# Mutating a minibinder against a bacterial SGNH hydrolase-type protein

The target is a bacterial SGNH hydrolase-type esterase domain-containing protein.

Target sequence: MAGQETLRLAVLGDSLTAGYGLAPEEAFPARLEKALREQGCAVRVINAGVSGDTSAGGLARLEWTLADEPHIVLVNLGGNDTLRGLAPEHTRANLDAILTRLRERGVQPILAGMRAPRNFGRDYYIPFDALYPSLAEKHDVPFYPFFLEGVAGVPELNLPDGIHPNAQGVEEIVRRILLVVKDVVTQEKAAIE

Starting binder sequence: MTITERLSETLVILFEKRAKNEAIIYLKDGGARERAKKELAIVLGKIAVLRPIYVQMKKEENQ

All structures and effects on binding here are computed predictions, not measurements.

## 1. F15V

What happens when Phe15, in the binder's first helix, shrinks to valine?

Prediction: The effect is negative, and the starting design remains the reference, the best design so far. Phe15 rests against the target's Val50, Arg61 and Trp64, whereas the mutant cannot be placed on the target with confidence. Valine is probably too short to span these residues.

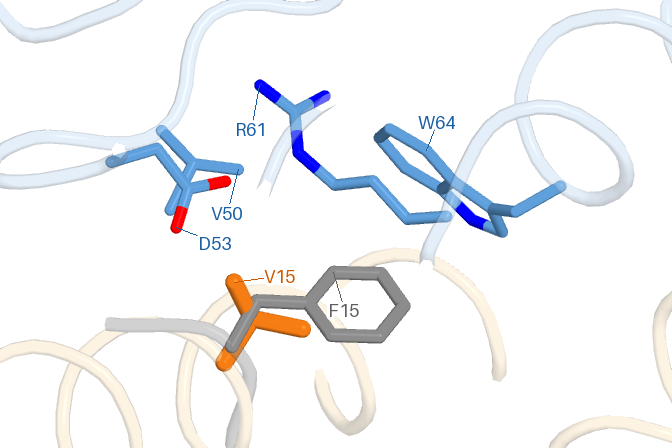
F15V laid onto the earlier pose, with the old side chain in gray, the new one in orange, and target Val50, Asp53, Arg61 and Trp64 in blue. Throughout, dashed lines are the polar contacts of just the one model drawn; the text goes by what most predictions agree on, which may be fewer bonds.

## 2. R51E

What does reversing the charge of Arg51, in the binder's second helix, do?

Prediction: The effect is strongly positive, and this mutant becomes the reference. Arg51 hydrogen-bonds to the backbone of target Ala60; Glu51 instead bonds to the backbone of target Trp64 and packs against that residue. Binder Leu11 and Val55 gain contacts with target Trp64 and Glu63, respectively, while binder Arg18 loses its salt bridge to target Asp53. Removing a positive charge near the target's Arg61 may let the helices settle better.

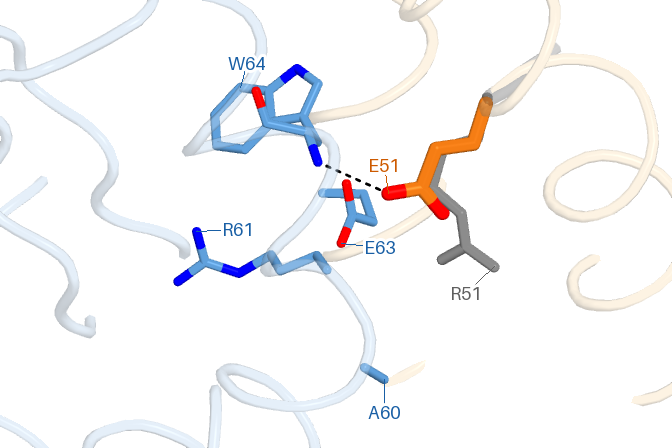
R51E beside target Ala60, Arg61, Glu63 and Trp64.

## 3. V12I

Does one extra carbon at binder position 12 matter?

Prediction: It has a negative effect, so Val12 stays. Both valine and isoleucine lie against the target's Trp64, and the contacts do not explain the difference.

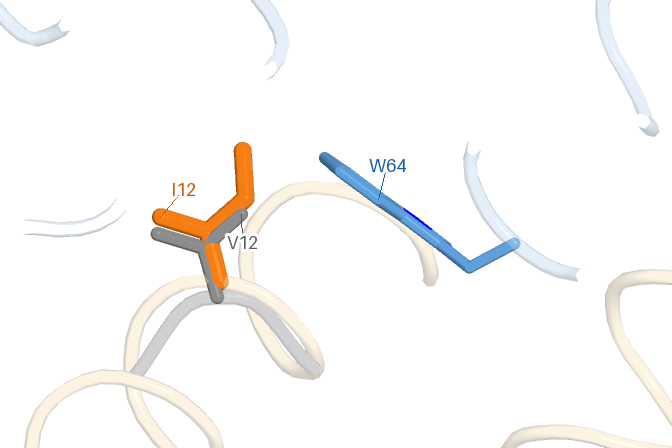
V12I next to target Trp64.

## 4. E51K

How does lysine compare with the binder's Glu51?

Prediction: Its effect is strongly negative, and Glu51 is kept. Lysine still touches target Trp64, but its hydrogen bond goes to the backbone of target Ala60, as arginine's does. The salt bridge from binder Arg18 to target Asp53 also returns. Both positive side chains fare much worse than glutamate, which suggests that their charge is the problem.

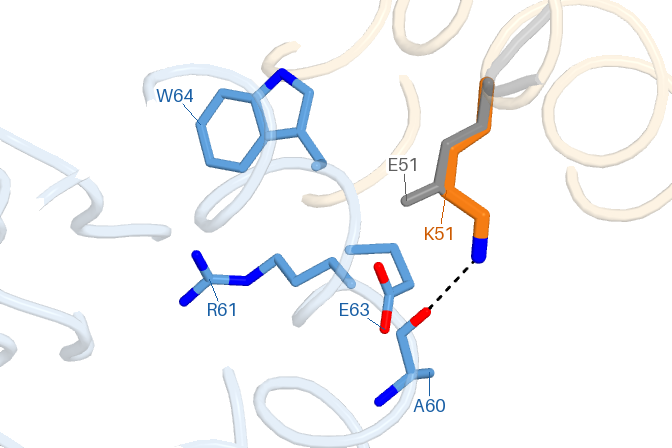
E51K with target Ala60, Arg61, Glu63 and Trp64.

## 5. V55D

What if Val55, in the binder's second helix, becomes aspartate?

Prediction: A large negative effect follows, leaving the reference unchanged. Val55 leans on the target's Glu63, while the mutant has no reliable modelled pose. Aspartate plausibly replaces nonpolar packing with repulsion between acidic side chains.

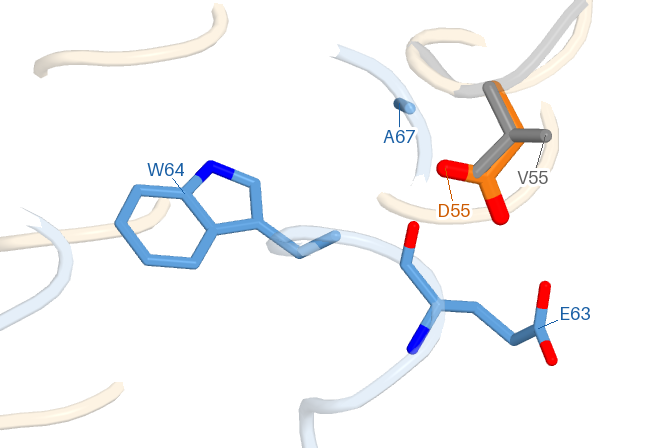
V55D laid onto the earlier pose, near target Glu63, Trp64 and Ala67.

## 6. F15M

How does methionine, long and nonpolar, fare in place of the binder's Phe15?

Prediction: The effect is strongly negative, so Phe15 remains. With the ring gone from target Val50, Arg61 and Trp64, the binder's placement becomes uncertain. Hydrophobicity alone seems insufficient; a flat, rigid ring may fit this surface in a way that a flexible chain cannot.

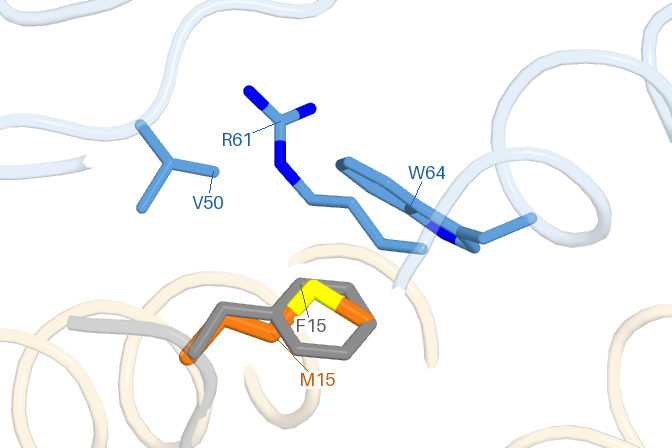
F15M among target Val50, Arg61 and Trp64.

## 7. F15D

And what about an acid at binder position 15?

Prediction: Aspartate has a strongly negative effect and is not kept. It could in principle pair with the target's Arg61, but no convincing complex emerges. Losing the ring's packing, and putting a charge beside target Val50 and Trp64, probably outweighs any attraction.

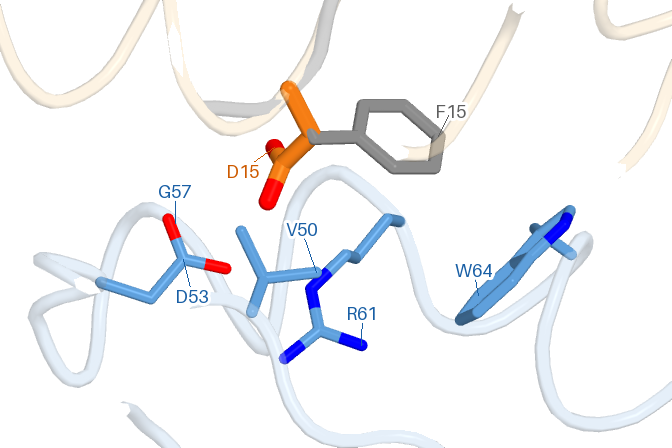
F15D laid onto the earlier pose, with target Val50, Asp53, Gly57, Arg61 and Trp64.

## 8. I13T+Y26Q

What comes of making two positions in the binder's first helix more polar?

Prediction: The combined effect is positive, and both mutations enter the reference. Neither Ile13 nor Thr13 has a lasting contact with the target. Tyr26 lies against the target loop residues Arg84 and Leu86, whereas Gln26 hydrogen-bonds to the backbone and side chain of Arg84. Binder Ala23 also comes to rest on that arginine. Glutamine's amide suits such a polar partner, but neither mutation can take the credit alone.

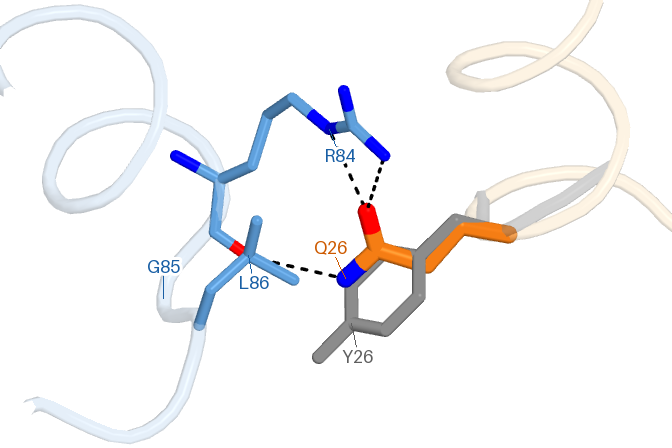
Y26Q beside target Arg84, Gly85 and Leu86.

## 9. F15I+E51F

Suppose the binder gives up a ring at position 15 and gains one at 51: what then?

Prediction: Together they have a strongly negative effect, and neither is retained. Both Phe15 and Glu51 engage target Trp64 in the reference, but the mutant's pose is too uncertain to assign contacts. The other Phe15 mutants make the lost ring a likely cause, though the role of E51F is not isolated.

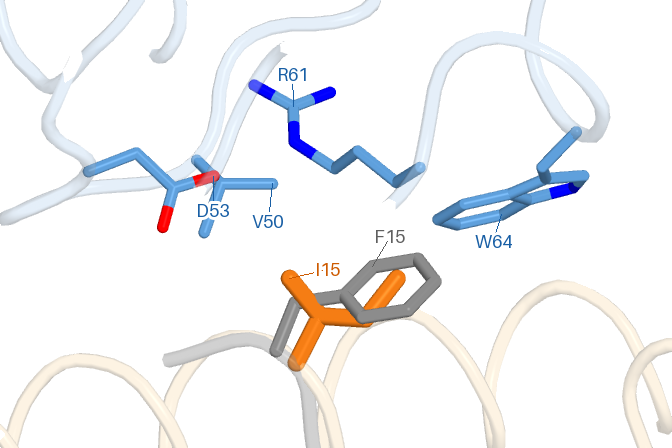
F15I with target Val50, Asp53, Arg61 and Trp64.

## 10. L11I+N62H

How does the binder respond to isoleucine at 11 together with histidine at 62?

Prediction: The effect is negative, and the reference stands. Ile11 still touches target Trp64. His62 stays against target Glu69 but lacks the hydrogen bond that Asn62 makes to it. Binder Ser8 also loses its hydrogen bond to target Trp64, and binder Val55 its contact with target Glu63. Either mutation, or both, could be responsible.

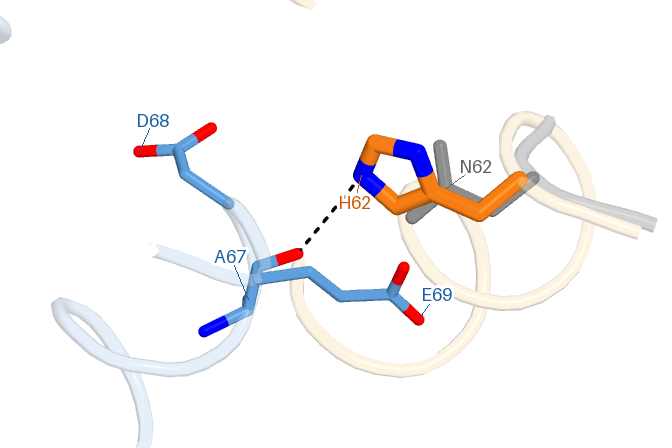
N62H near target Ala67, Asp68 and Glu69.

## 11. F15V

What does valine at 15 do now that the binder carries Thr13, Gln26 and Glu51?

Prediction: Here the negative effect is large, and Phe15 stays. The ring's packing against target Val50, Arg61 and Trp64 again gives way to an uncertain pose. Gains elsewhere apparently cannot make up for it.

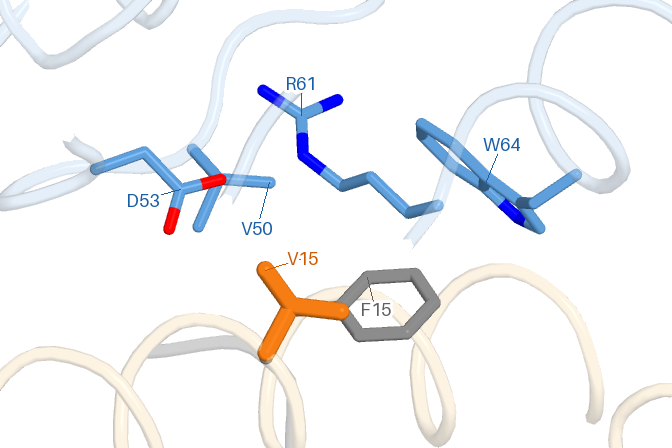
F15V laid onto the earlier pose, beside target Val50, Asp53, Arg61 and Trp64.

## 12. E51I

What if binder position 51 carries no charge at all?

Prediction: The effect is about neutral, so the reference keeps Glu51. Isoleucine preserves the packing against target Trp64 without the backbone hydrogen bond. Binder Arg18 regains its salt bridge to target Asp53 and touches target Gly57, while binder Tyr54 hydrogen-bonds to target Asp68. The gain from R51E may therefore owe more to removing a positive charge than to adding a negative one.

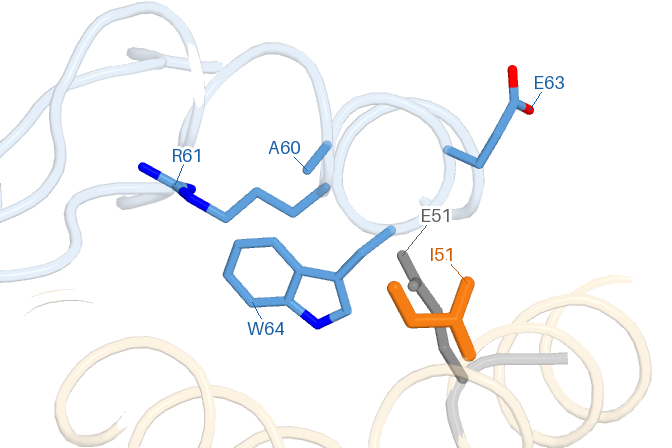
E51I beside target Ala60, Arg61, Glu63 and Trp64.

## 13. S8R

What follows when the binder's small Ser8 becomes a long, charged arginine?

Prediction: A positive effect makes this mutant the new reference. Ser8 hydrogen-bonds to target Trp64. Arg8 instead lies against that tryptophan, forms a salt bridge with target Asp68 and hydrogen-bonds to the backbone of target Asn47, in a strand. Binder Tyr54 gains a hydrogen bond to the same aspartate, and binder Val55 shifts from target Glu63 to Ala67. Arginine probably suits this spot because its stem can cover a ring while its tip reaches polar partners.

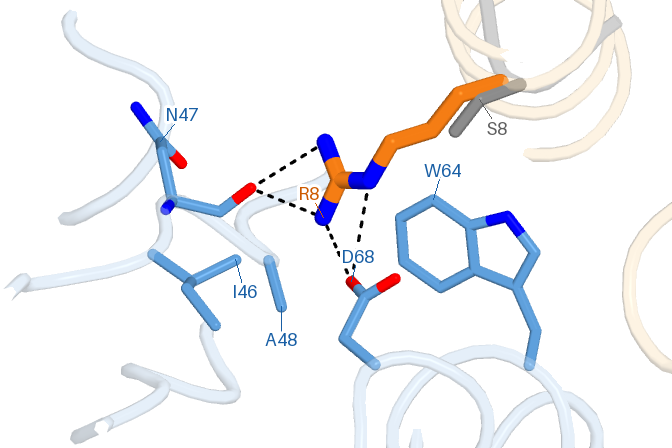
S8R with target Ile46, Asn47, Ala48, Trp64 and Asp68.

## 14. A23E

Does glutamate in place of the binder's Ala23 change anything?

Prediction: The effect is essentially neutral, and Ala23 is retained. Both side chains touch the target's Arg84. Despite the opposite charges, no salt bridge appears in the modelled complex.

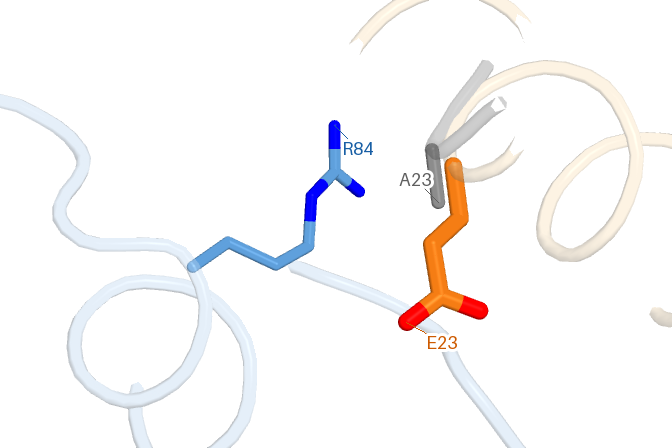
A23E next to target Arg84.

## 15. Q26Y

What happens when binder position 26 returns to tyrosine?

Prediction: The reversal is about neutral, so Gln26 stays. Hydrogen bonds to target Arg84 are lost, as is binder Ala23's contact with it, while the ring covers target Arg84 and Leu86. The two arrangements seem comparable, which cautions against crediting Y26Q alone for the gain from I13T+Y26Q.

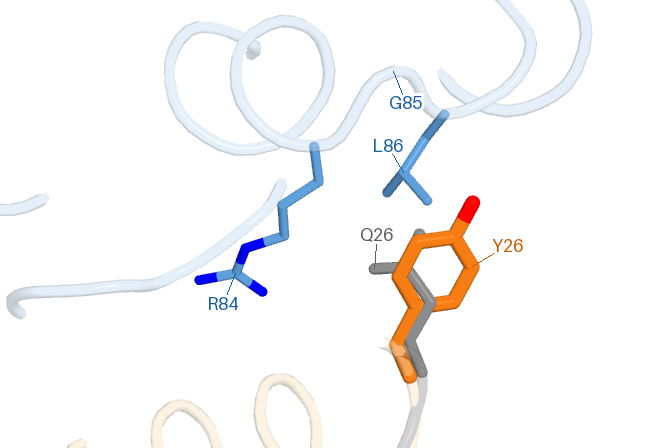
Q26Y beside target Arg84, Gly85 and Leu86.

## 16. L44E

How does a charge in place of Leu44, in the binder's second helix, play out?

Prediction: There is little effect either way, and the reference keeps Leu44. Neither side chain makes a persistent contact with the target. Binder Arg18 loses its hydrogen bond to the backbone of target Gly57 but also moves away from the like charge of target Arg61, changes that may offset each other.

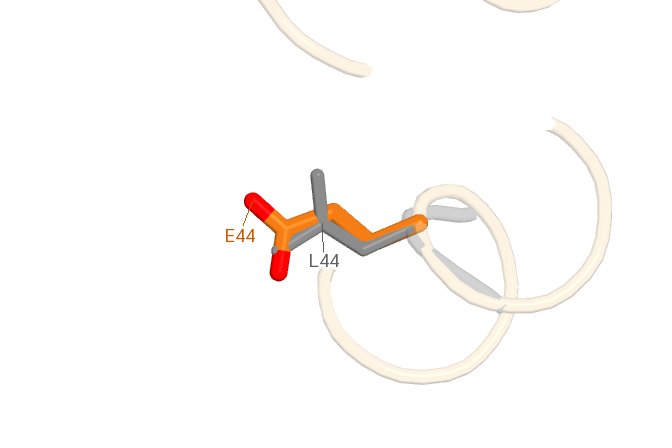
L44E, with no target residue close enough to be drawn.

## The final design and what the target wants

The best design overall is mutant 13, which carries S8R+I13T+Y26Q+R51E. Relative to the start, the predicted effect on binding is strongly positive, and the interface is modelled with confidence.

Final binder sequence: MTITERLRETLVTLFEKRAKNEAIIQLKDGGARERAKKELAIVLGKIAVLEPIYVQMKKEENQ

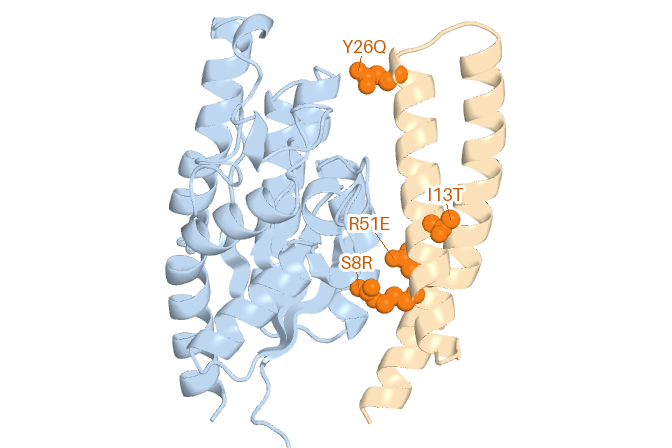
The final complex, with the target in pale blue, the binder in pale orange and the side chains that differ from the start as orange spheres.

The predictions favor a binder that surrounds the target's Trp64 from both helices, using Arg8, Leu11, Val12, Phe15, Glu51 and Tyr54. Binder position 15 appears to need its aromatic ring, since valine, methionine and aspartate all fare worse. Position 8 does better with arginine, which reaches target Asn47 and Asp68, and position 12 prefers valine to isoleucine. Position 51 accepts glutamate or isoleucine.

Farther along the binder, Val55, Lys58 and Asn62 meet the target's Ala67, Asp68 and Glu69 through nonpolar packing, a salt bridge and hydrogen bonding. The edge near target Arg84 is more tolerant, taking alanine or glutamate at binder position 23 and glutamine or tyrosine at 26.

On the binder, the predictions argue against replacing Phe15, placing a positive charge at 51 or aspartate at 55, and making the pair L11I+N62H.